Variants of a minibinder against Sphingobacterium NikM

The target is NikM, the transmembrane subunit of a nickel transport complex from Sphingobacterium.

Target sequence: MKKTPLFVLFIALLCNSLSQTAYAHALWIEASQVGKKNGTQTVKVFYGEYEHGTRDLVKDWYADVKELELWVQHPSGQSTKLETSVAADHLSASFTPEQEGLYLFHTTHAASELGGQTKYVFSASLPIVVGKSDRMTANPKEINLLAFVAPSENRVKQTVDIVVMDEGNALADAAVTVISAEGWAKTFKTDASGKVSFQPLWEGMYVVETSKYSPEEGIWNDKPHTHVWHGATTVFTVN

Starting minibinder sequence: MSKRPEIYLTLEDQLPSGIEVFRGLIYPKGDLDRQLKLLRLVLEDVGFTEEEIDEIVEKVREIVENAPPSEALYIFIYR

Modelled complex:
Amino acid sequence: MKKTPLFVLFIALLCNSLSQTAYAHALWIEASQVGKKNGTQTVKVFYGEYEHGTRDLVKDWYADVKELELWVQHPSGQSTKLETSVAADHLSASFTPEQEGLYLFHTTHAASELGGQTKYVFSASLPIVVGKSDRMTANPKEINLLAFVAPSENRVKQTVDIVVMDEGNALADAAVTVISAEGWAKTFKTDASGKVSFQPLWEGMYVVETSKYSPEEGIWNDKPHTHVWHGATTVFTVN
Amino acid sequence: MSKRPEIYLTLEDQLPSGIEVFRGLIYPKGDLDRQLKLLRLVLEDVGFTEEEIDEIVEKVREIVENAPPSEALYIFIYR
């Protein structure tokens, strides 16, 4: 017999709730994660705050982030560049896989502007599977900061494993936020193997965010910085 | 050591420090019934009892229905 006291902590800060809008934006990639050999599919890159349901118009993207390069790592571990076109709120590319295996769409872009003394690096990746595949991208060390979820048929309450890697090495104690489209997010720290286990509570698309903030002195576009912030995303869907 | 989660409801996007388990948003312009259904699922996952969940959900409904419609309700759950 369990005894659970009822606690409801009500805090209503009624006031001049002027919007404080300095949330960090992120890139993320959307595509069908089940591809067909010789079947063309669309890949989209968004910039915004998924937690708040925002997708910024490309004309308003921070600094030169809209000039990102989108790549696909093939099952061989070789990456090829995709040509992108500009839509209103995303960059778009077409891709036709010619072999079976796991492919990884990826981008990493250092914004041309500093924020104070910080250089900002935005990354996103998305794995897709064509036929039989491995459970990991062939060359994860090509990606500086990688959040990875192996494509699977995810269901509500089924565990989804998330791995964070830094230049191909498991990254322990890394901050991970898993965000649903419904305005809910759950926070984690990775274990010694760089892993988080997540159980989704409802259907939909989920964005995984991880970041590093590191001392690194340098000159970027003729201005000094003392730190680098690197944010990385991936996506999975629960049906 | 078992620690009971705490829940905070606020109209501001600034929070007490701590290790967050969940955070969420309820928009006055959104589908409130669906948003409350999802809140219930979160509270169940965290381990609130059915009685506690009923009280929290009702309180959230009251706040949203009486709050300025331009504001999101922020919900933070800590351990």
């Amino acid at each position: 017999m369990k005894k659970t006291p009822l606690f409801v902590l009500f805090i209503a800060l009624l006031c001049n709730s002027l919007s404080q809008t300095a949330y960090a934006h992120a890139l993320w990639i959307e595509a069908s994660q089940v591809g067909k050999k010789n079947g063309t599919q669309t890949v989209k890159v968004f910039y915004g705050e998924y937690e708040h349901g925002t997708r910024d118009l490309v004309k308003d993207w921070y600094a030169d982030v809209k000039e990102l390069e989108l790549w696909v790592q093939h099952p061989s571990g070789q990456s090829t560049k995709l040509e992108t076109s500009v839509a209103a709120d995303h960059l778009s590319a077409s891709f036709t896989p010619e072999q079976e295996g796991l492919y990884l769409f990826h981008t990493t872009h250092a914004a041309s502007e500093l924020g104070g003394q910080t250089k900002y690096v935005f990354s996103a990746s998305l794995p897709i599977v064509v036929g039989k595949s491995d459970r990991m991208t062939a060359n994860p060390k090509e990606i500086n900061l990688l959040a990875f979820v192996a494509p699977s048929e995810n269901r509500v309450k089924q565990t989804v494993d998330i791995v964070v890697m830094d230049e191909g090495n498991a990254l322990a104690d890394a901050a991970v936020t898993v965000i649903s489209a419904e305005g809910w997010a759950k926070t984690f720290k990775t274990d010694a193997s760089g892993k988080v286990s997540f159980q989704p509570l409802w259907e939909g698309m989920y964005v995984v965010e991880t970041s590093k903030y590191s001392p690194e002195e340098g000159i970027w576009n003729d201005k000094p910085h003392t730190h680098v912030w690197h944010g990385a995303t991936t996506v999975f869907t629960v049906n | 050591m078992s620690k009971r989660p705490e829940i905070y409801l606020t109209l501001e996007d600034q929070l007490p420090s701590g290790i967050e388990v969940f955070r969420g948003l309820i928009y006055p312009k959104g589908d409130l019934d669906r948003q409350l259904k999802l809140l219930r699922l979160v509270l169940e996952d965290v381990g609130f009892t059915e009685e506690e969940i009923d009280e929290i959900v009702e309180k959230v409904r009251e706040i949203v229905e009486n709050a300025p419609p331009s504001e999101a309700l922020y919900i933070f759950i800590y351990r």

Every structure and binding outcome described here comes from computational prediction, not from measurement.

The first mutant changes L to I at position 25, in the binder's second strand, and is predicted to bind better. Both side chains rest against target E51 and H52, and the backbone hydrogen bond to target G183 persists. Elsewhere, binder R4 gains contact with target F7, and binder E12 with target C15. The local contacts do not explain the gain, although beta-branched isoleucine may steady the strand. This mutant becomes the template, the best design so far, on which the next change is made.

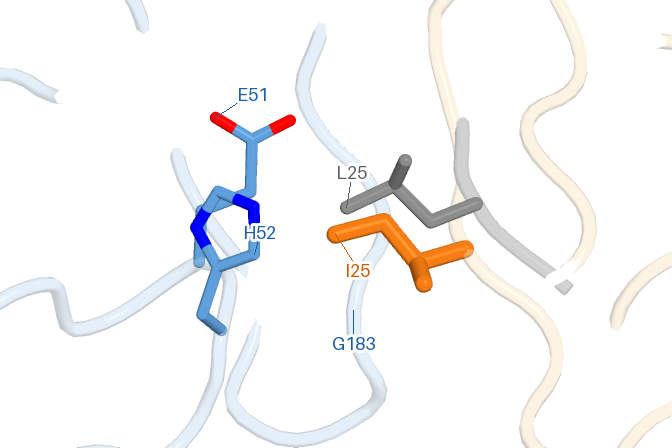
L to I at position 25 beside target E51, H52 and G183, with the old side chain gray, the new one orange and target residues blue. Here and below, any dashes link polar atoms that lie close in one sampled model; some don't hold up in repeat predictions, and the text doesn't count them.

Changing D to P at position 13, in a loop, is expected to help. The aspartate lies against target T21, whereas the proline meets target Y23 and hydrogen bonds to it through the backbone. Binder I7 and L9 also gain backbone pairing with target V8 and F10. Proline restricts backbone rotation, so it may hold the loop in a suitable shape. The change joins I25 in the template.

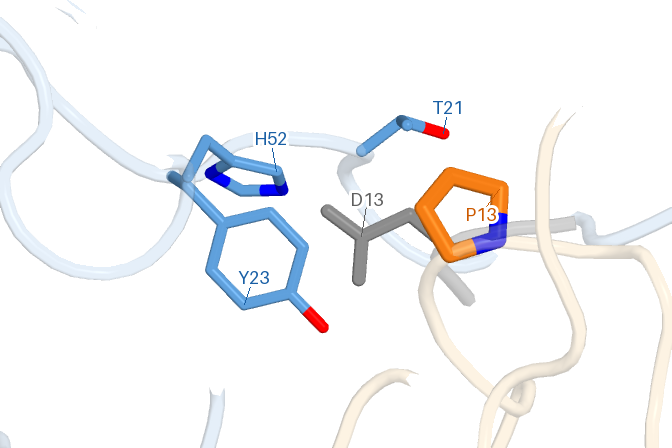
D to P at position 13, with target T21, Y23 and H52.

A mutant with P to H at position 16, also a loop site, is predicted to bind about as well as the template. The proline only grazes target L18, and the histidine finds no lasting partner. Binder L15 gains contact with target A22, while binder L9 loses its packing on target L9 and binder P13 its bond to target Y23. The template keeps P16.

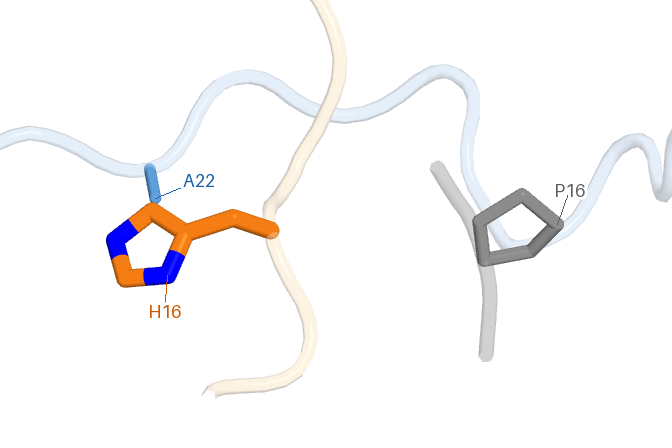
P to H at position 16 near target A22, with the old binder overlaid on the new pose.

Changing F to G at loop position 48 is expected to make little difference. The phenylalanine ring sits against target F7, while glycine merely brushes target L6 and F7, and binder P13 loses its bond to target Y23. Removing a whole ring at no evident cost suggests that this packing contributes little. F48 is retained.

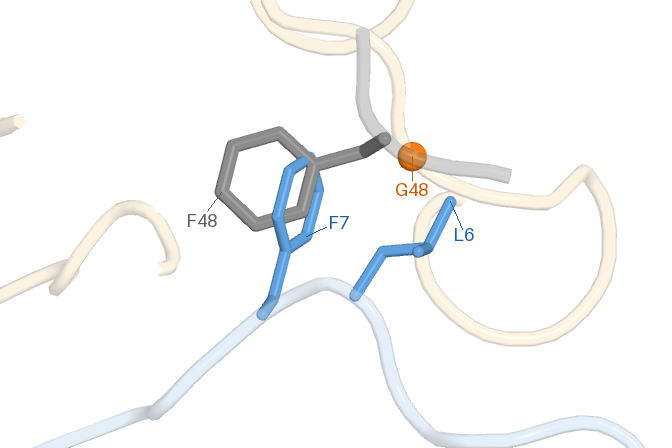
F to G at position 48, with target L6 and F7.

With G to Q at position 24, in the second strand, the mutant is predicted to bind far worse. Glycine lies lightly against target G183 and W184, and glutamine adds only a faint contact with target E182. Binder E20 loses its hydrogen bond to target T187, binder D45 its salt bridge to target K186, and binder P13 its bond to target Y23. The larger side chain probably cannot fit without disturbing the surrounding interface. The template keeps glycine.

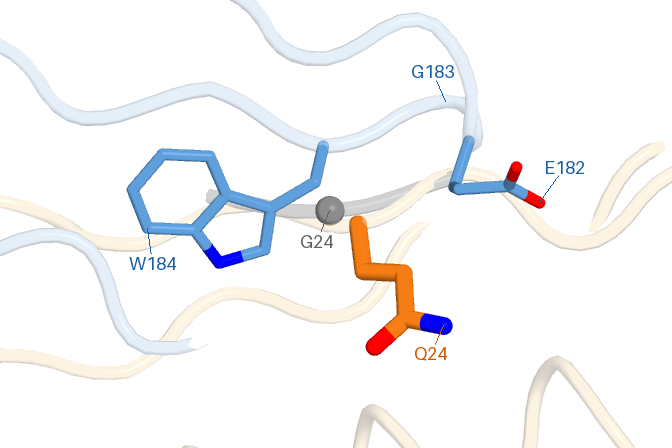
G to Q at position 24 beside target E182, G183 and W184, with the old binder overlaid on the new pose.

In the second helix, E to N at position 55 leaves predicted binding about the same. The glutamate skims target K3, P5 and F7, and the shorter, neutral asparagine has no stable contact, consistent with a peripheral site. The binder shifts, bringing its E20 against target T187 and unpairing its I7 from target V8. The change is not carried forward.

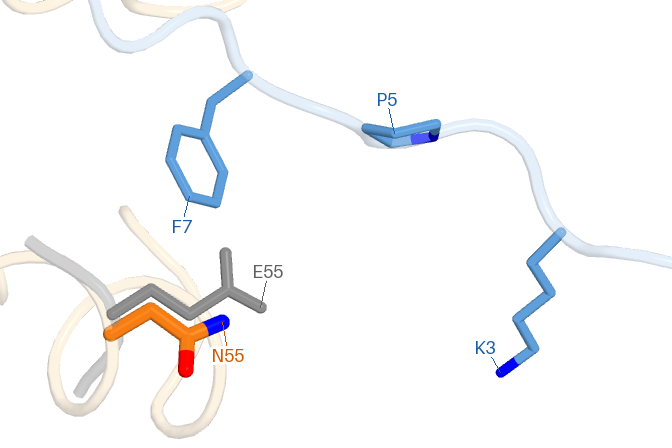
E to N at position 55, with target K3, P5 and F7.

Changing E to F at position 20, in the loop before the second strand, is expected neither to help nor to hurt. The backbone hydrogen bond to target T187 remains, and the ring adds packing on that residue. The pose also shifts, and binder I7 and L9 lose their pairing with target V8 and F10. These effects may cancel, or each may be minor. The template is unchanged.

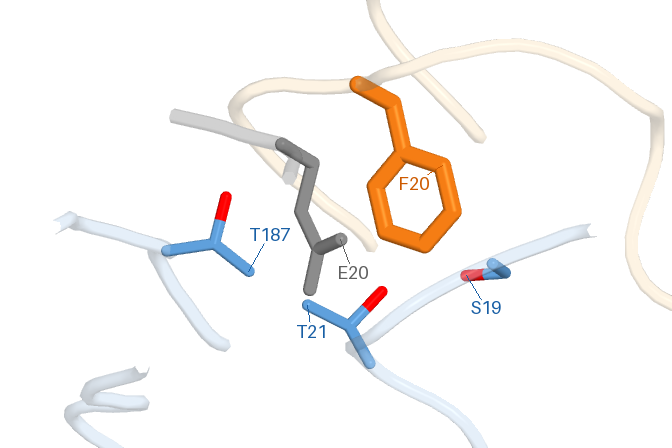
E to F at position 20, with target S19, T21 and T187.

The mutant with R to K at position 34, in the first helix, is predicted to bind much like the template. Lysine preserves the salt bridge to target E182 and also lies against that residue, while binder P13 loses its bond to target Y23. Either positive side chain appears to suit the acidic partner. R34 stays.

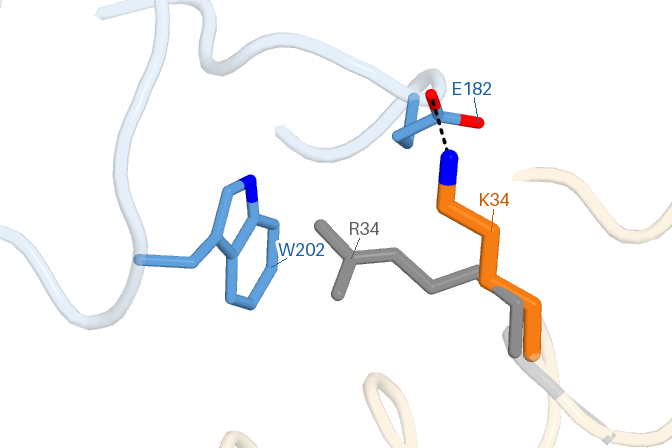
R to K at position 34, with target E182 and W202.

Predicted binding holds level with Q to P at loop position 14. The glutamine has only glancing contacts with target Q20, T21 and A22, and the proline has none that persist. The binder moves, and its I7 and L9 separate from target V8, L9 and F10, suggesting that this pairing near the target's N terminus is dispensable. The template retains Q14.

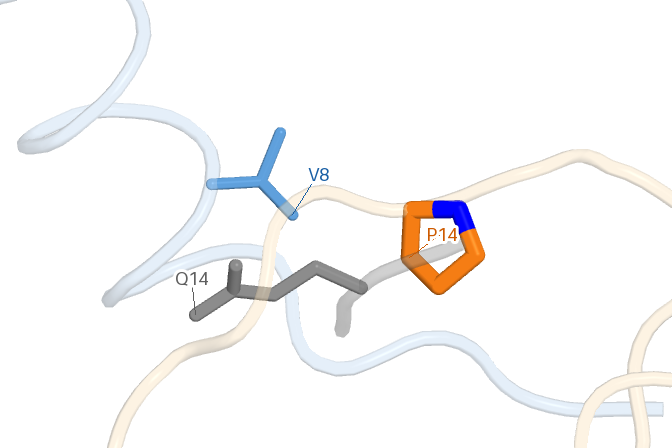
Q to P at position 14, with target V8 and the old binder overlaid on the new pose.

Changing E to M at loop position 20 is expected to have little effect. Methionine keeps the hydrogen bond to target T187, as is reasonable for a bond made by the backbone. Binder Y74 gains a hydrogen bond to target H52, and binder P13 loses its bond to target Y23. Replacing the charge with a flexible nonpolar chain seems to offer no advantage, and the change is set aside.

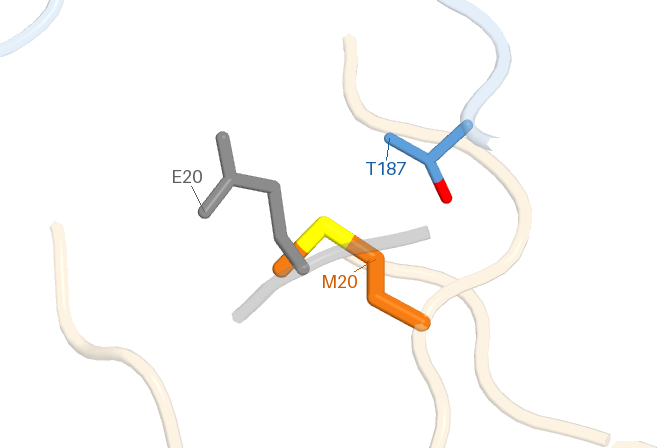
E to M at position 20, with target T187.

In the first strand, L to V at position 9 gives a mutant predicted to bind about equally well. The leucine packs against target L9 and I11 and pairs its backbone with target F10 and A12, whereas valine retains only a slight touch on target L9. These contacts therefore seem to matter little. The template keeps leucine.

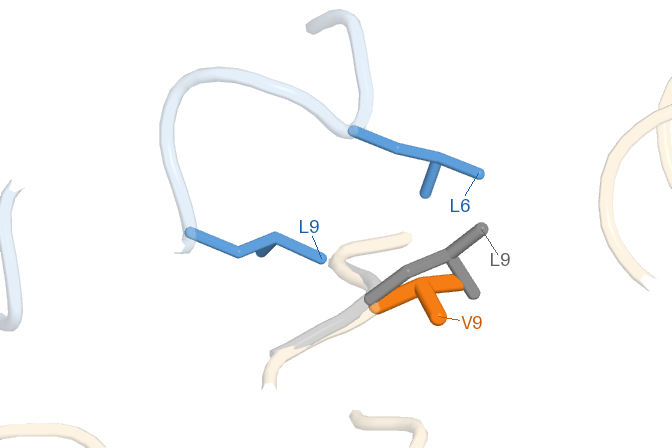
L to V at position 9 near target L6 and L9, with the old binder overlaid on the new pose.

With E to P at loop position 20, the mutant is predicted to bind better. The backbone bond to target T187 persists and binder I19 now rests on T187 too, although binder P13 loses its bond to target Y23. Phenylalanine and methionine also remove the charge without benefit, so the likelier cause is proline's rigid backbone, which may position the entry to the second strand. P20 enters the template alongside P13 and I25.

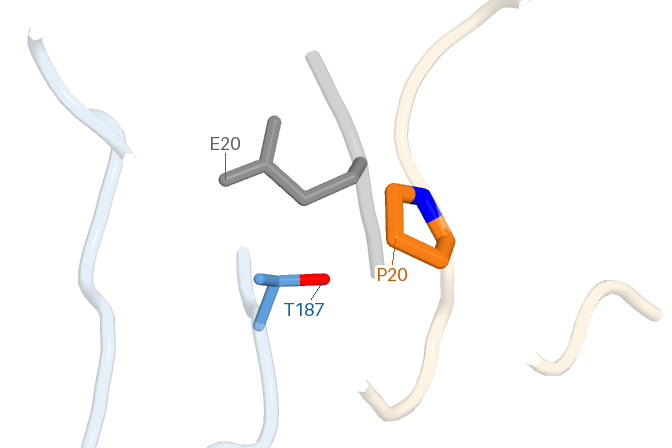
E to P at position 20, with target T187.

Changing Y to D at position 74, in the third strand, is expected to hurt. The tyrosine lightly touches target Y23 and H52, while the aspartate only grazes target F7 in a shifted pose. Binder I25 loses both its packing on target E51 and its backbone bond to target G183. The ring may support the second strand's placement, or a negative charge may be unwelcome near target E51. Y74 is retained.

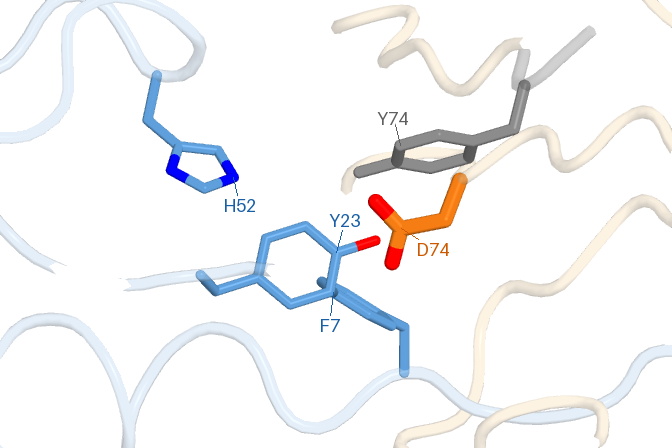
Y to D at position 74, with target F7, Y23 and H52.

A mutant with V to S at position 42, in the first helix, is predicted to bind much worse. Valine contacts both target W184 and W202, but serine reaches only W184. Binder P20 and I25 lose their bonds to target T187 and G183, and a new contact between binder E52 and target L6 does not compensate. A small polar side chain probably covers the tryptophans poorly, loosening the strand pairing as well. The template keeps V42.

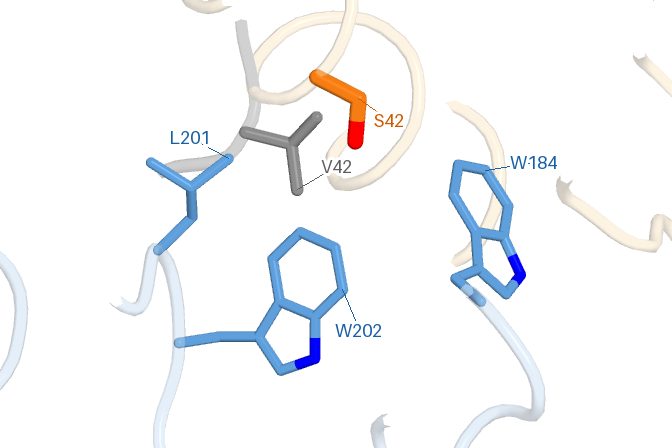
V to S at position 42, with target W184, L201 and W202.

Changing I to L at loop position 19 leaves predicted binding essentially unaltered. Isoleucine rests against target T187, while the differently branched leucine scarcely reaches it. Close packing at this site thus appears to be a minor contributor. I19 stays.

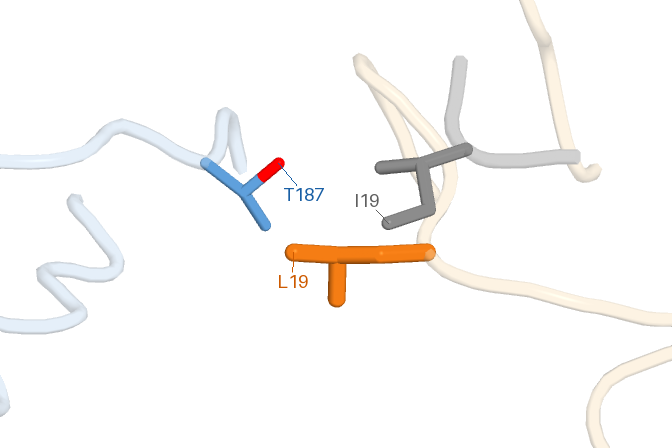
I to L at position 19, with target T187.

In the second strand, F to I at position 22 is expected to be neutral. Isoleucine lies against target W184 and K186 as phenylalanine does, though binder I19 loses its contact with target T187. The site seems to accept a sizeable hydrophobic side chain with or without a ring. The template retains F22.

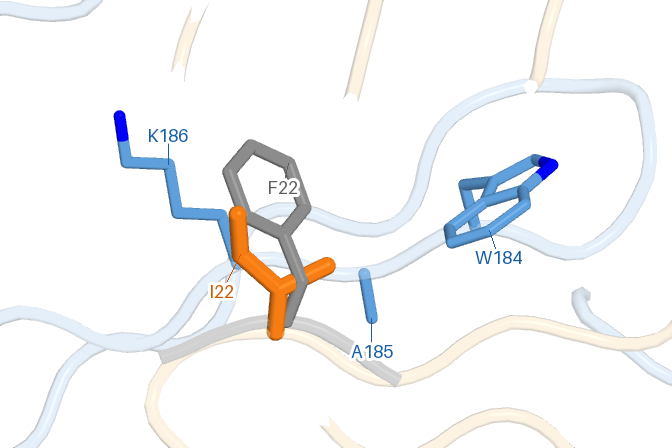
F to I at position 22 beside target W184, A185 and K186, with the old binder overlaid on the new pose.

The best design overall combines D to P at position 13, E to P at position 20 and L to I at position 25. It is predicted to bind far better than the starting design, and its interface is modelled with confidence.

Final sequence: MSKRPEIYLTLEPQLPSGIPVFRGIIYPKGDLDRQLKLLRLVLEDVGFTEEEIDEIVEKVREIVENAPPSEALYIFIYR

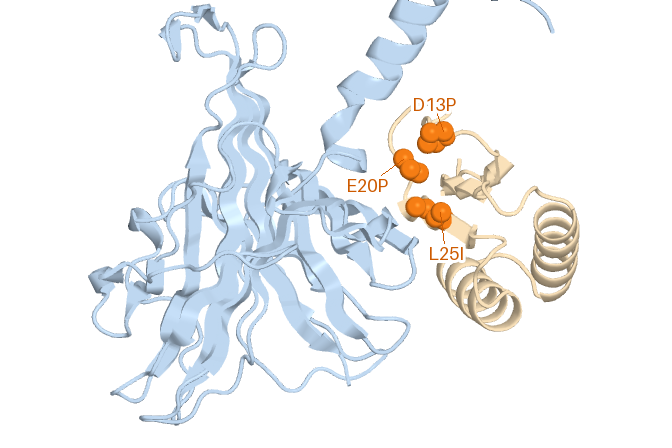
The whole final complex, with the target pale blue, the binder pale orange and side chains that differ from the start as orange spheres.

The predictions favor a binder that pairs its second strand with the target strand from G183 to T187. Binder P20 and V21 bond through their backbones to target T187, binder R23 to target A185, and binder I25 to target G183. Along this stretch, the models prefer proline at position 20, glycine at 24 and isoleucine at 25, and accept either phenylalanine or isoleucine at 22. Proline is also favored at position 13, perhaps for loop shape, since its hydrogen bond to target Y23 can be lost without evident cost.

The favored designs also cover the two target tryptophans at this site with hydrophobic side chains. Binder F22, L39, I75 and I77 meet W184, binder L38 and L41 meet W202, and binder V42 spans both. Complementary charges surround this patch, with binder R23 facing target E51, binder arginine or lysine at position 34 facing target E182, and binder D45 facing target K186. Contacts with the target's N-terminal segment appear much less important. The predictions argue against a bulky side chain such as glutamine at position 24, a small polar one such as serine at 42, and aspartate in place of the aromatic ring at 74.